The target was a putative YdaS/YdaT antitoxin from Oxalobacteraceae, or possibly one domain of it: MSPKSKSHTGIAAAVAAAGTQDKLAKDLGVTQPAVQKWCKQGWVPLMRAGQIEALYNISRTRLANPKIVALLGTTSKAAT

The starting binder was a 122-residue nanobody: QVQLQESGGGLVQAGGSLRLSCAVSGSYSSIRVMDWYRQAPGKQRELVASLLYTGSALYADSVKGRFTITRDNAKNTVYLQMNSLKPEDTAVYYCHARLPPSSSRPPIPHYWGQGTQVTVSS

In silico complex, binder last:
């Protein structure tokens, strides 16, 4: 699976839920270039992942840096 | 429709502690995210801590282990306990709330307090 297919990332889902990158930026109180950077890299900082999850109901595990999520993976699903 | 009022700022020596309060009032159904931001002179405003409606708390790396965000539902107040303060924590601290999305699309309603000054002397 190529990492170039960003349409299934959590940040892509957040942009789709907001409508545009600019609208998502306004909802989060950040700049549109910051959202564009997140879209390009495919993940958001962990604090923003939690906020987006709380606002748009998108799992933070789909939003955060996959390397960080993998390091914390032993606690995934622990809230069940 | 949401008003936020910060208090508890002031001058404190390095290594000291302060507790900031954010009293929440007005007419609203729920708040999804309560944040503290800070802005030092000449710097961009930065996110310091977030308290999610689930009870989960998130912190910037620069304050982890020193700052704690909590909520007292009975007083409708959010707190930021700041311990082991450093001169670099000097800033105006802002409380910020984000409400759930309405049936309409963005923007999500959000509200700011007026800020409270924290000054940490060496």
């Amino acid at each position: 699976m190529s990492p170039k297919s960003k349409s299934h990332t959590g940040i892509a889902a957040a942009v789709a839920a907001a409508g545009t990158q600019d609208k998502l930026a306004k909802d989060l109180g950040v700049t549109q270039p910051a959202v564009q950077k997140w879209c390009k890299q495919g993940w958001v900082p962990l604090m923003r992942a939690g906020q987006i999850e709380a606002l748009y109901n998108i799992s933070r595990t789909r939003l955060a840096n996959p390397k960080i999520v993998a390091l914390l993976g032993t606690t995934s699903k622990a809230a069940t | 429709q949401v008003q936020l009022q910060e208090s508890g700022g002031g001058l404190v020596q390095a290594g000291g502690s302060l507790r900031l309060s954010c009293a929440v009032s007005g007419s609203y159904s729920s708040i999804r995210v309560m944040d503290w931001y800070r802005q030092a002179p000449g710097k961009q405003r930065e996110l310091v801590a977030s308290l999610l409606y689930t009870g989960s708390a998130l912190y910037a790396d620069s304050v982890k282990g020193r700052f704690t965000i909590t909520r007292d539902n009975a007083k409708n107040t959010v707190y930021l306990q700041m311990n082991s303060l450093k001169p670099e924590d000097t800033a105006v601290y802002y409380c910020h709330a984000r409400l759930p999305p309405s049936s309409s699309r963005p923007p999500i309603p959000h509200y700011w307090g007026q800020g409270t000054q924290v000054t940490v002397s060496s």

The site was almost entirely helical. One stretch of the target offered charged Lys23, Lys26 and Asp27, then Leu28 and the loop residue Gly29. Another mixed a largely nonpolar surface (Leu46, Met47, Gly50, Ala54, Leu55 and Tyr56) with polar Arg48, Gln51 and Arg60. Residues are numbered sequentially along each chain, not by an antibody scheme.

Nothing here was measured: the structures and the effects on binding are all computational predictions. Each step mutated the current lead, the best design up to that point. At first this was the starting nanobody, which could not be placed reliably on the target.

Step 1, Leu52Arg in CDR2, was predicted to be detrimental to binding relative to the current lead. It traded a branched hydrocarbon for a long, positively charged side chain. Neither version settled into a trustworthy pose, so there were no contacts to explain the result. Leucine stayed.

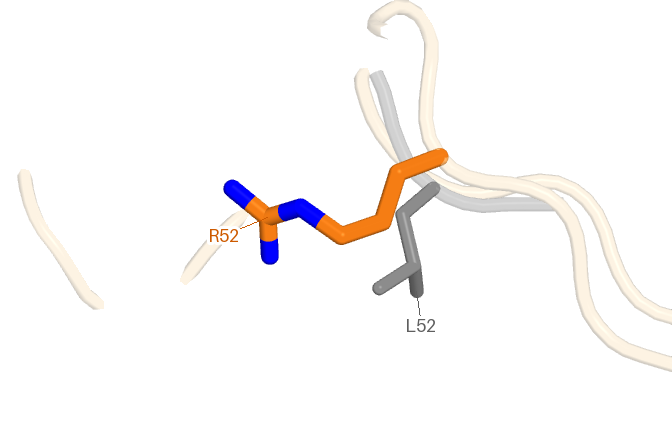
Leu52Arg, with the old binder laid onto the new pose, the old side chain gray and the new one orange; target residues, blue in close-ups, are too distant to appear here. Here and below, any dashes link polar atoms that lie close in one sampled model; the description keeps to bonds found in a majority of the models.

Step 2, Val33Gly in CDR1, weakened predicted binding. Glycine removes the side chain and frees the backbone, and either change could have been costly. With the nanobody's placement still uncertain, the cause remained open, and valine was kept.

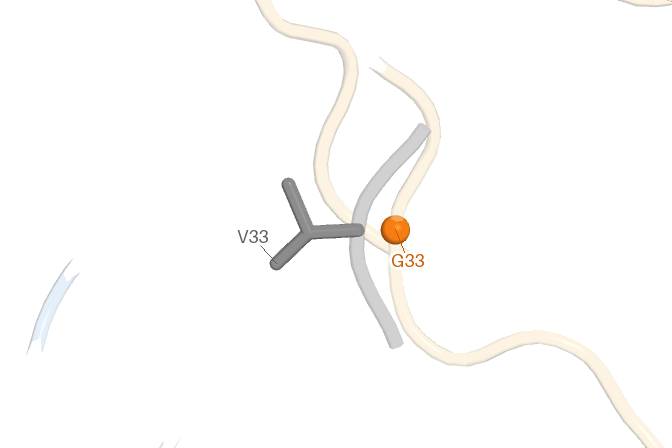
Val33Gly, with the old binder laid onto the new pose and no target residue close enough to draw.

Step 3, Arg105Trp in CDR3, was a computed regression from the current lead. A large aromatic ring replaced a flexible cation, but again no dependable binding arrangement emerged to interpret. The starting sequence remained the lead.

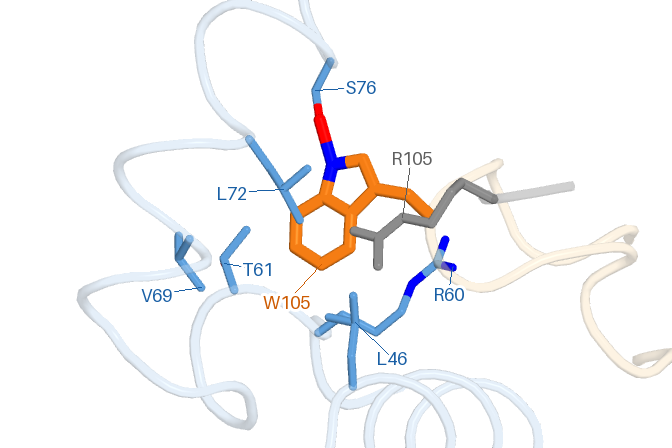
Arg105Trp, with the old binder laid onto the new pose near target residues including Leu46, Arg60 and Leu72.

Step 4 altered the binder with Ser56Phe in CDR2 and Arg98Met in CDR3. Its predicted grip tightened, and both mutations were carried forward. There was now a credible pose, in which Phe56 lay against the target's Arg60 and Met98 nestled against its Gln51 and Leu55. Aromatic rings pair well with arginine, and methionine probably suited a leucine neighbor better than a charged side chain had. Because the mutations arrived together, neither could take the credit alone.

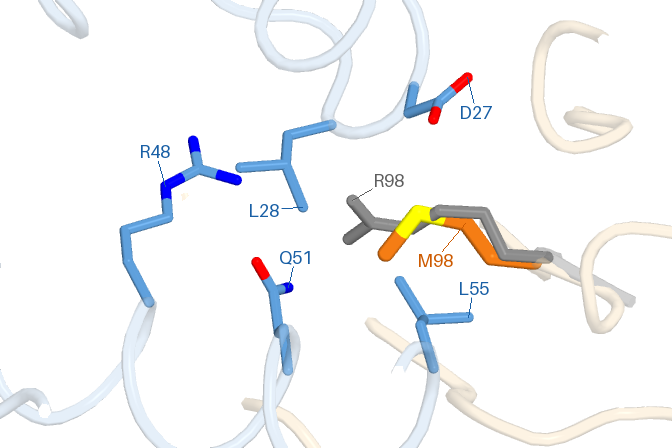
Arg98Met among target residues Asp27, Leu28, Arg48, Gln51 and Leu55.

Step 5 combined Tyr53Ile and Leu58Gln in CDR2, and was expected to harm binding relative to the current lead. Tyr53 had rested on the target's Ala54, whereas isoleucine found no lasting contact. Leu58 had touched target Leu46 and Met47; glutamine kept Met47 and hydrogen-bonded to its backbone, but let go of Leu46.

Elsewhere, the binder's Ser50 gained a hydrogen bond to target Gln51, its Leu52 met that same residue, and its Arg105 no longer sat near the like-charged target Lys23. The lost nonpolar packing may have outweighed these gains, though the blame could not be divided. Both mutations were dropped.

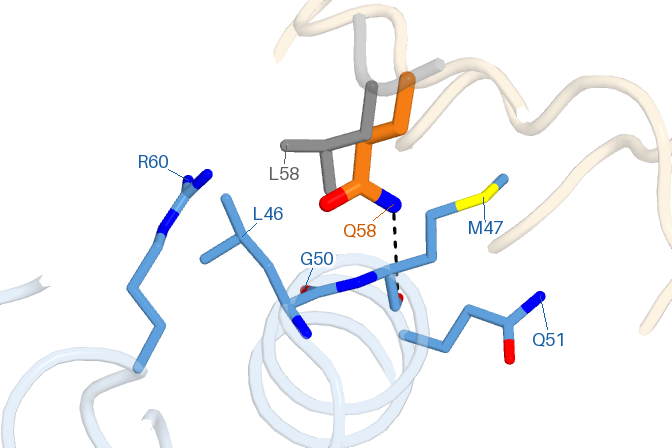
Leu58Gln beside target Leu46, Met47, Gly50, Gln51 and Arg60.

Step 6, Phe56Trp in CDR2, left predicted binding about the same. The larger ring kept the contact with target Arg60 and also reached Leu46 and Gly50, while the binder's Leu52 met target Gln51. There was evidently room for tryptophan, but covering more surface brought no clear benefit, so Phe56 stayed.

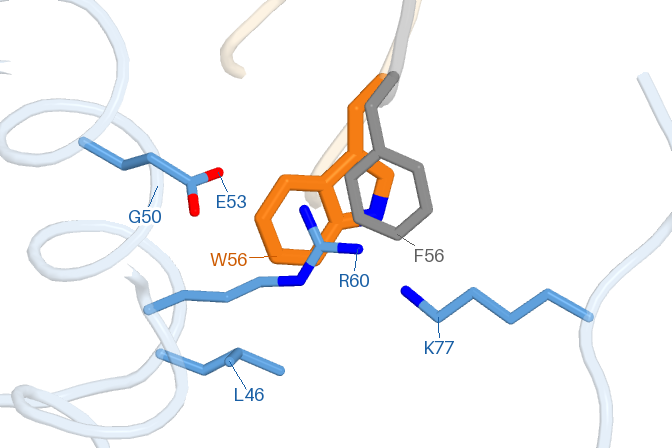
Phe56Trp with target residues including Leu46, Gly50 and Arg60.

Step 7, Leu99Pro in CDR3, was a predicted improvement and became the current lead. Both leucine and proline only grazed target Leu55, and the differences lay elsewhere in the loop. The binder's Met98 reached target Leu28, its Ser102 backbone hydrogen-bonded to target Lys23, and its His110 bonded to the backbone of target Lys26.

Binder Arg105 also left the positive charge of Lys23, while binder Val33 lost its contact with Leu55 and the Ile108 backbone lost a hydrogen bond to target Asp27. Proline restricts the backbone, so it may have favored a loop shape that positioned its neighbors better.

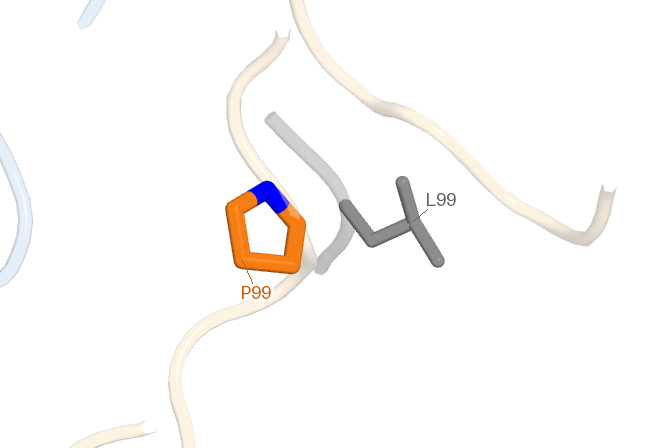
Leu99Pro, with no target residue close enough to draw.

Step 8 changed CDR3 by His110Asn, and the modelled grip tightened. Histidine had hydrogen-bonded to the target backbone at Lys26 and Asp27 and leaned on Leu28. Asparagine kept those bonds without the Leu28 contact. Its compact amide may have fitted this stretch of backbone more comfortably, although no new contact accounted for the gain. Asn110 joined the lead.

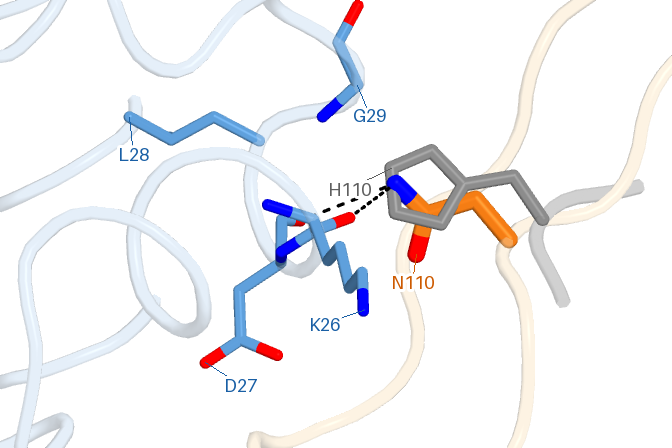
His110Asn next to target Lys26, Asp27, Leu28 and Gly29.

Step 9, Gly55Leu in CDR2, was predicted to be severely detrimental relative to the current lead. The binder's glycine had made no consistent contact with the target, yet with leucine the nanobody could no longer be placed with confidence. Glycine allows backbone angles that other residues resist, so the loop may have needed it for its shape. It was retained.

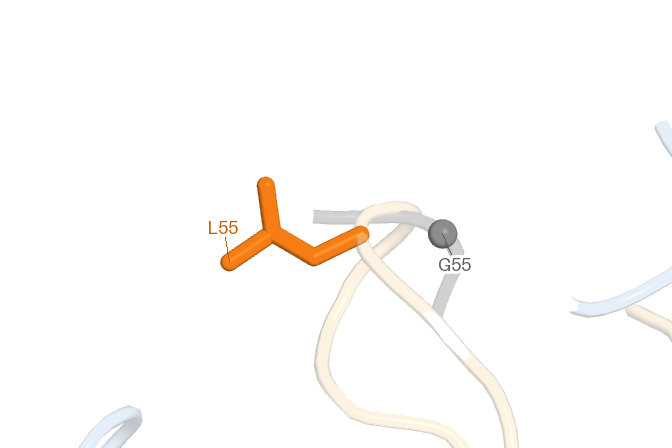
Gly55Leu, with the variant laid onto the earlier design's pose and no target residue within drawing range.

Step 10, Pro101Lys in CDR3, greatly weakened predicted binding and was discarded. Proline had sat against target Leu55 and Tyr56; lysine kept both and also touched Asp27. However, the binder's Arg32 came off Leu55 as its Val33 moved on, and Asn110 lost its bond to the target's Lys26 backbone. Bringing a positive side chain to an aspartate apparently did not make up for losing a compact, rigid ring.

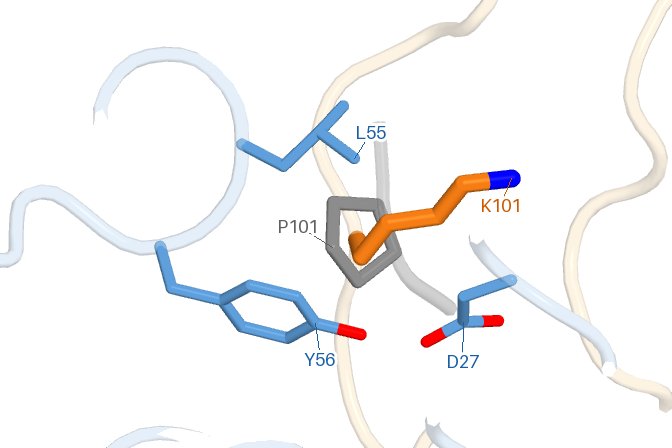
Pro101Lys with target Asp27, Leu55 and Tyr56.

Step 11, Asn110Tyr in CDR3, was a computed regression from the current lead. Tyrosine rested against target Asp27 but made none of asparagine's hydrogen bonds to the Lys26 and Asp27 backbone. The binder's Ser102 also lost its bond to target Lys23, although framework Leu47 gained contact with target Arg48. Bulk seemed a poor substitute for well-aimed hydrogen bonds, and asparagine stayed.

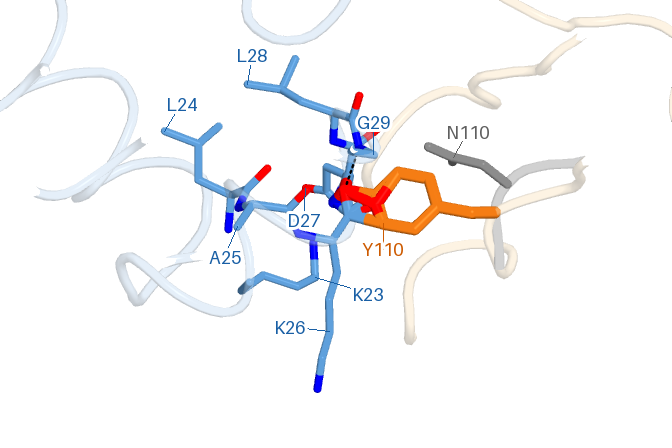
Asn110Tyr along the target stretch from Lys23 to Gly29.

Step 12 introduced His96Lys in CDR3, and the predicted grip loosened sharply. Histidine had only brushed target Leu28 and Gly29, while lysine hydrogen-bonded to the Asp27 backbone. Binder Val33 picked up target Leu55, but Met98 lost target Gln51 and Ser102 lost its bond to target Lys23. The new hydrogen bond may have come at the expense of the wider loop's fit. The lead was unchanged.

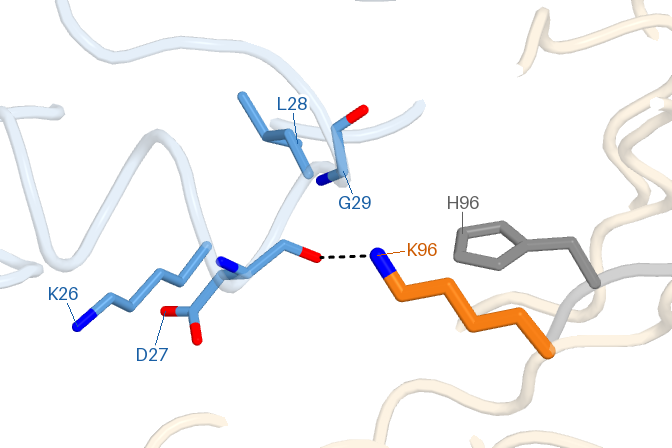
His96Lys near target Lys26, Asp27, Leu28 and Gly29.

Step 13, His96Ser, was expected to hurt binding relative to the current lead. Little serine gave up histidine's faint contacts, and the binder's Asn110 lost its bond to target Lys26. Since both a long and a short replacement disturbed contacts elsewhere in CDR3, histidine probably helped support the loop. It stayed in place.

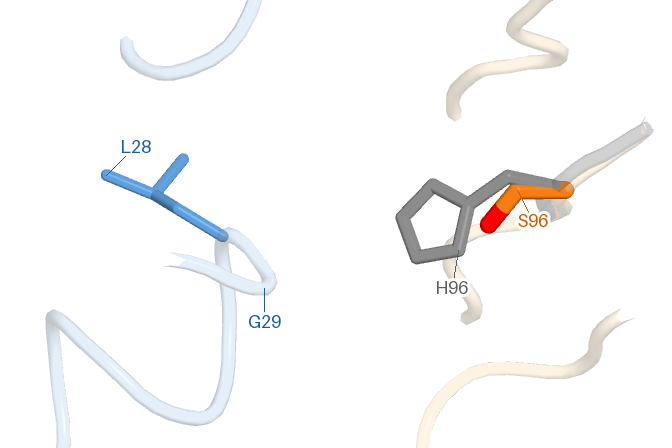
His96Ser with target Leu28 and Gly29.

Step 14, Phe56Lys in CDR2 with Pro101Ile in CDR3, weakened computed binding by a wide margin. Phe56 by now only skimmed target Arg60, and lysine, which shares arginine's charge, held no contact. Isoleucine kept proline's partners, target Leu55 and Tyr56, and added Asp27. Binder Val33 and Leu47 gained contacts with target Leu55 and Arg48 respectively, but Ser102 lost its bond to target Lys23. Charge repulsion or a less constrained CDR3 could have contributed, and neither mutation was kept.

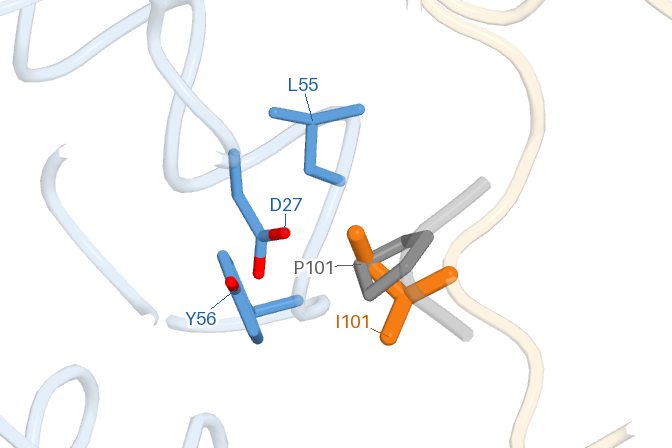
Pro101Ile beside target Asp27, Leu55 and Tyr56.

Step 15, Leu58Ile in CDR2 with Pro101Glu in CDR3, was a large predicted regression from the current lead. Leu58 had covered target Met47 and Gly50, and Pro101 had covered target Leu55 and Tyr56. The variant had no reliable pose to compare. Glutamate might have been unwelcome near target Asp27, or isoleucine's different branching might have spoiled the packing. Both were set aside.

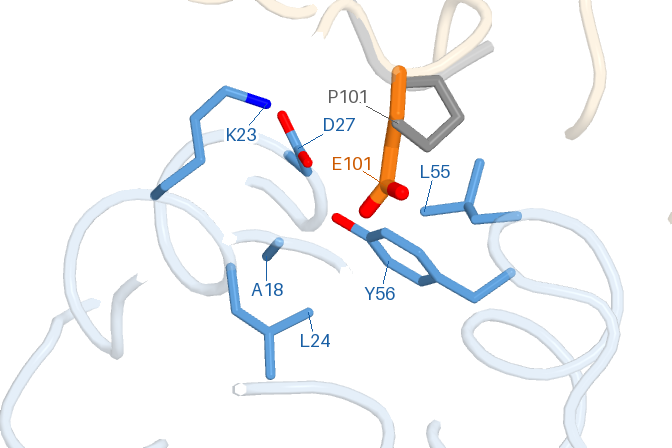
Pro101Glu, with the variant laid onto the earlier design's pose near target residues including Lys23, Asp27, Leu55 and Tyr56.

Step 16 altered the binder with Leu51Trp in CDR2 and Pro101Trp in CDR3. Its modelled grip became far looser. Binder position 51 had no regular target partner before or after. Trp101 touched target Ala17 and Tyr56 and formed a backbone-to-backbone hydrogen bond with Leu55.

Around it, binder Val33 and Ile108 moved onto target Leu55, with Ile108 also reaching Tyr56. Meanwhile binder Arg32 lost Leu55, and Met98 lost target Leu28 and Gln51. The big ring may have rearranged CDR3, though Trp51 could also have strained the nanobody itself. The lead stood.

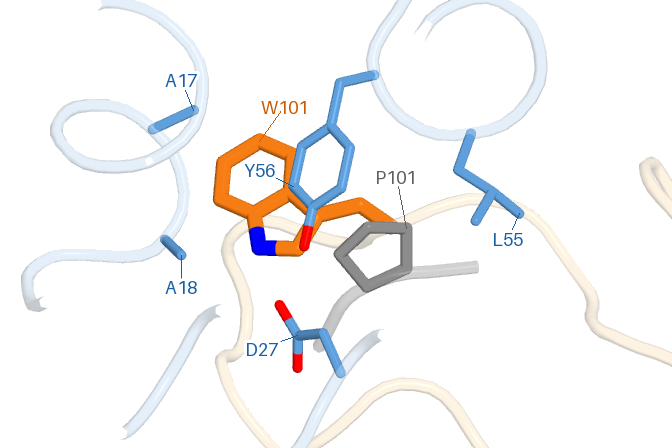
Pro101Trp among target Ala17, Ala18, Asp27, Leu55 and Tyr56.

Step 17 paired Ala57Phe in CDR2 with Asn110Leu in CDR3, and was predicted to be highly detrimental relative to the current lead. Neither residue at binder position 57 engaged the target steadily. Leucine, whose side chain cannot hydrogen-bond, lost asparagine's hold on the target's Lys26 and Asp27 backbone. Binder Met98 also left target Gln51, while Val33 gained target Leu55. The missing bonds echoed Asn110Tyr, but a cost from Phe57 could not be excluded, and both mutations were dropped.

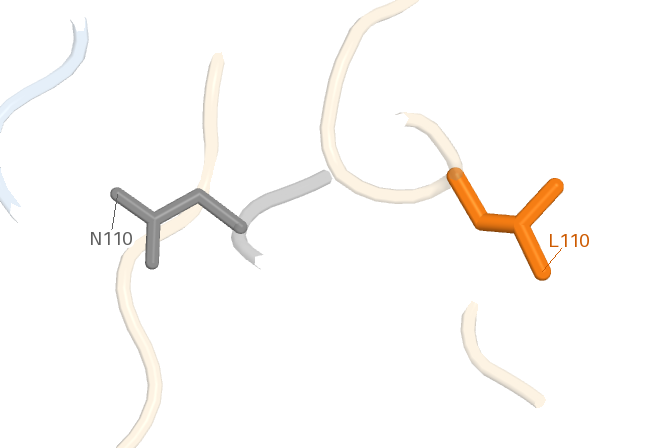
Asn110Leu, with the old binder laid onto the new pose and no target residue near enough to show.

The best design overall was the lead from step 8, carrying Ser56Phe, Arg98Met, Leu99Pro and His110Asn. It had a confidently modelled interface and was predicted to bind far better than the start: QVQLQESGGGLVQAGGSLRLSCAVSGSYSSIRVMDWYRQAPGKQRELVASLLYTGFALYADSVKGRFTITRDNAKNTVYLQMNSLKPEDTAVYYCHAMPPPSSSRPPIPNYWGQGTQVTVSS

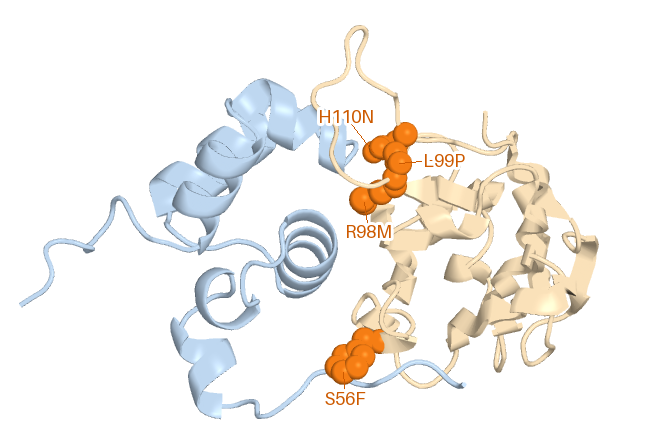
The final complex, with the target pale blue, the binder pale orange and the side chains that differ from the start as orange spheres.

The predictions favored a binder that covered the target's nonpolar helical surface with uncharged side chains. Flexible Met98 lay against target Leu28, Gln51 and Leu55, and compact Pro101 against target Leu55 and Tyr56. From CDR2, Leu52, Tyr53 and Leu58 together covered target Met47, Gly50 and Ala54. At the more peripheral binder position 56, phenylalanine and tryptophan served about equally.

Polar groups completed the modelled fit. Binder Asp35 and Ser50 hydrogen-bonded to target Gln51, with Val33 packed alongside. Framework Tyr37 bonded to target Arg48, binder Arg32 to the target's Ala54 backbone, and the Ser102 backbone to target Lys23. Position 110 did best with a small amide that could bond to the target backbone at Lys26 and Asp27.

The predictions also favored binder Gly55, His96 and Pro99, which hardly met the target and probably shaped the loops. They argued against bulky or greasy replacements for Asn110, and against replacing Pro101: every variant without it fared far worse, though only lysine was tested alone. Above all, they discouraged adding a contact in one place at the cost of the packing and hydrogen bonds that CDR3 had come to make.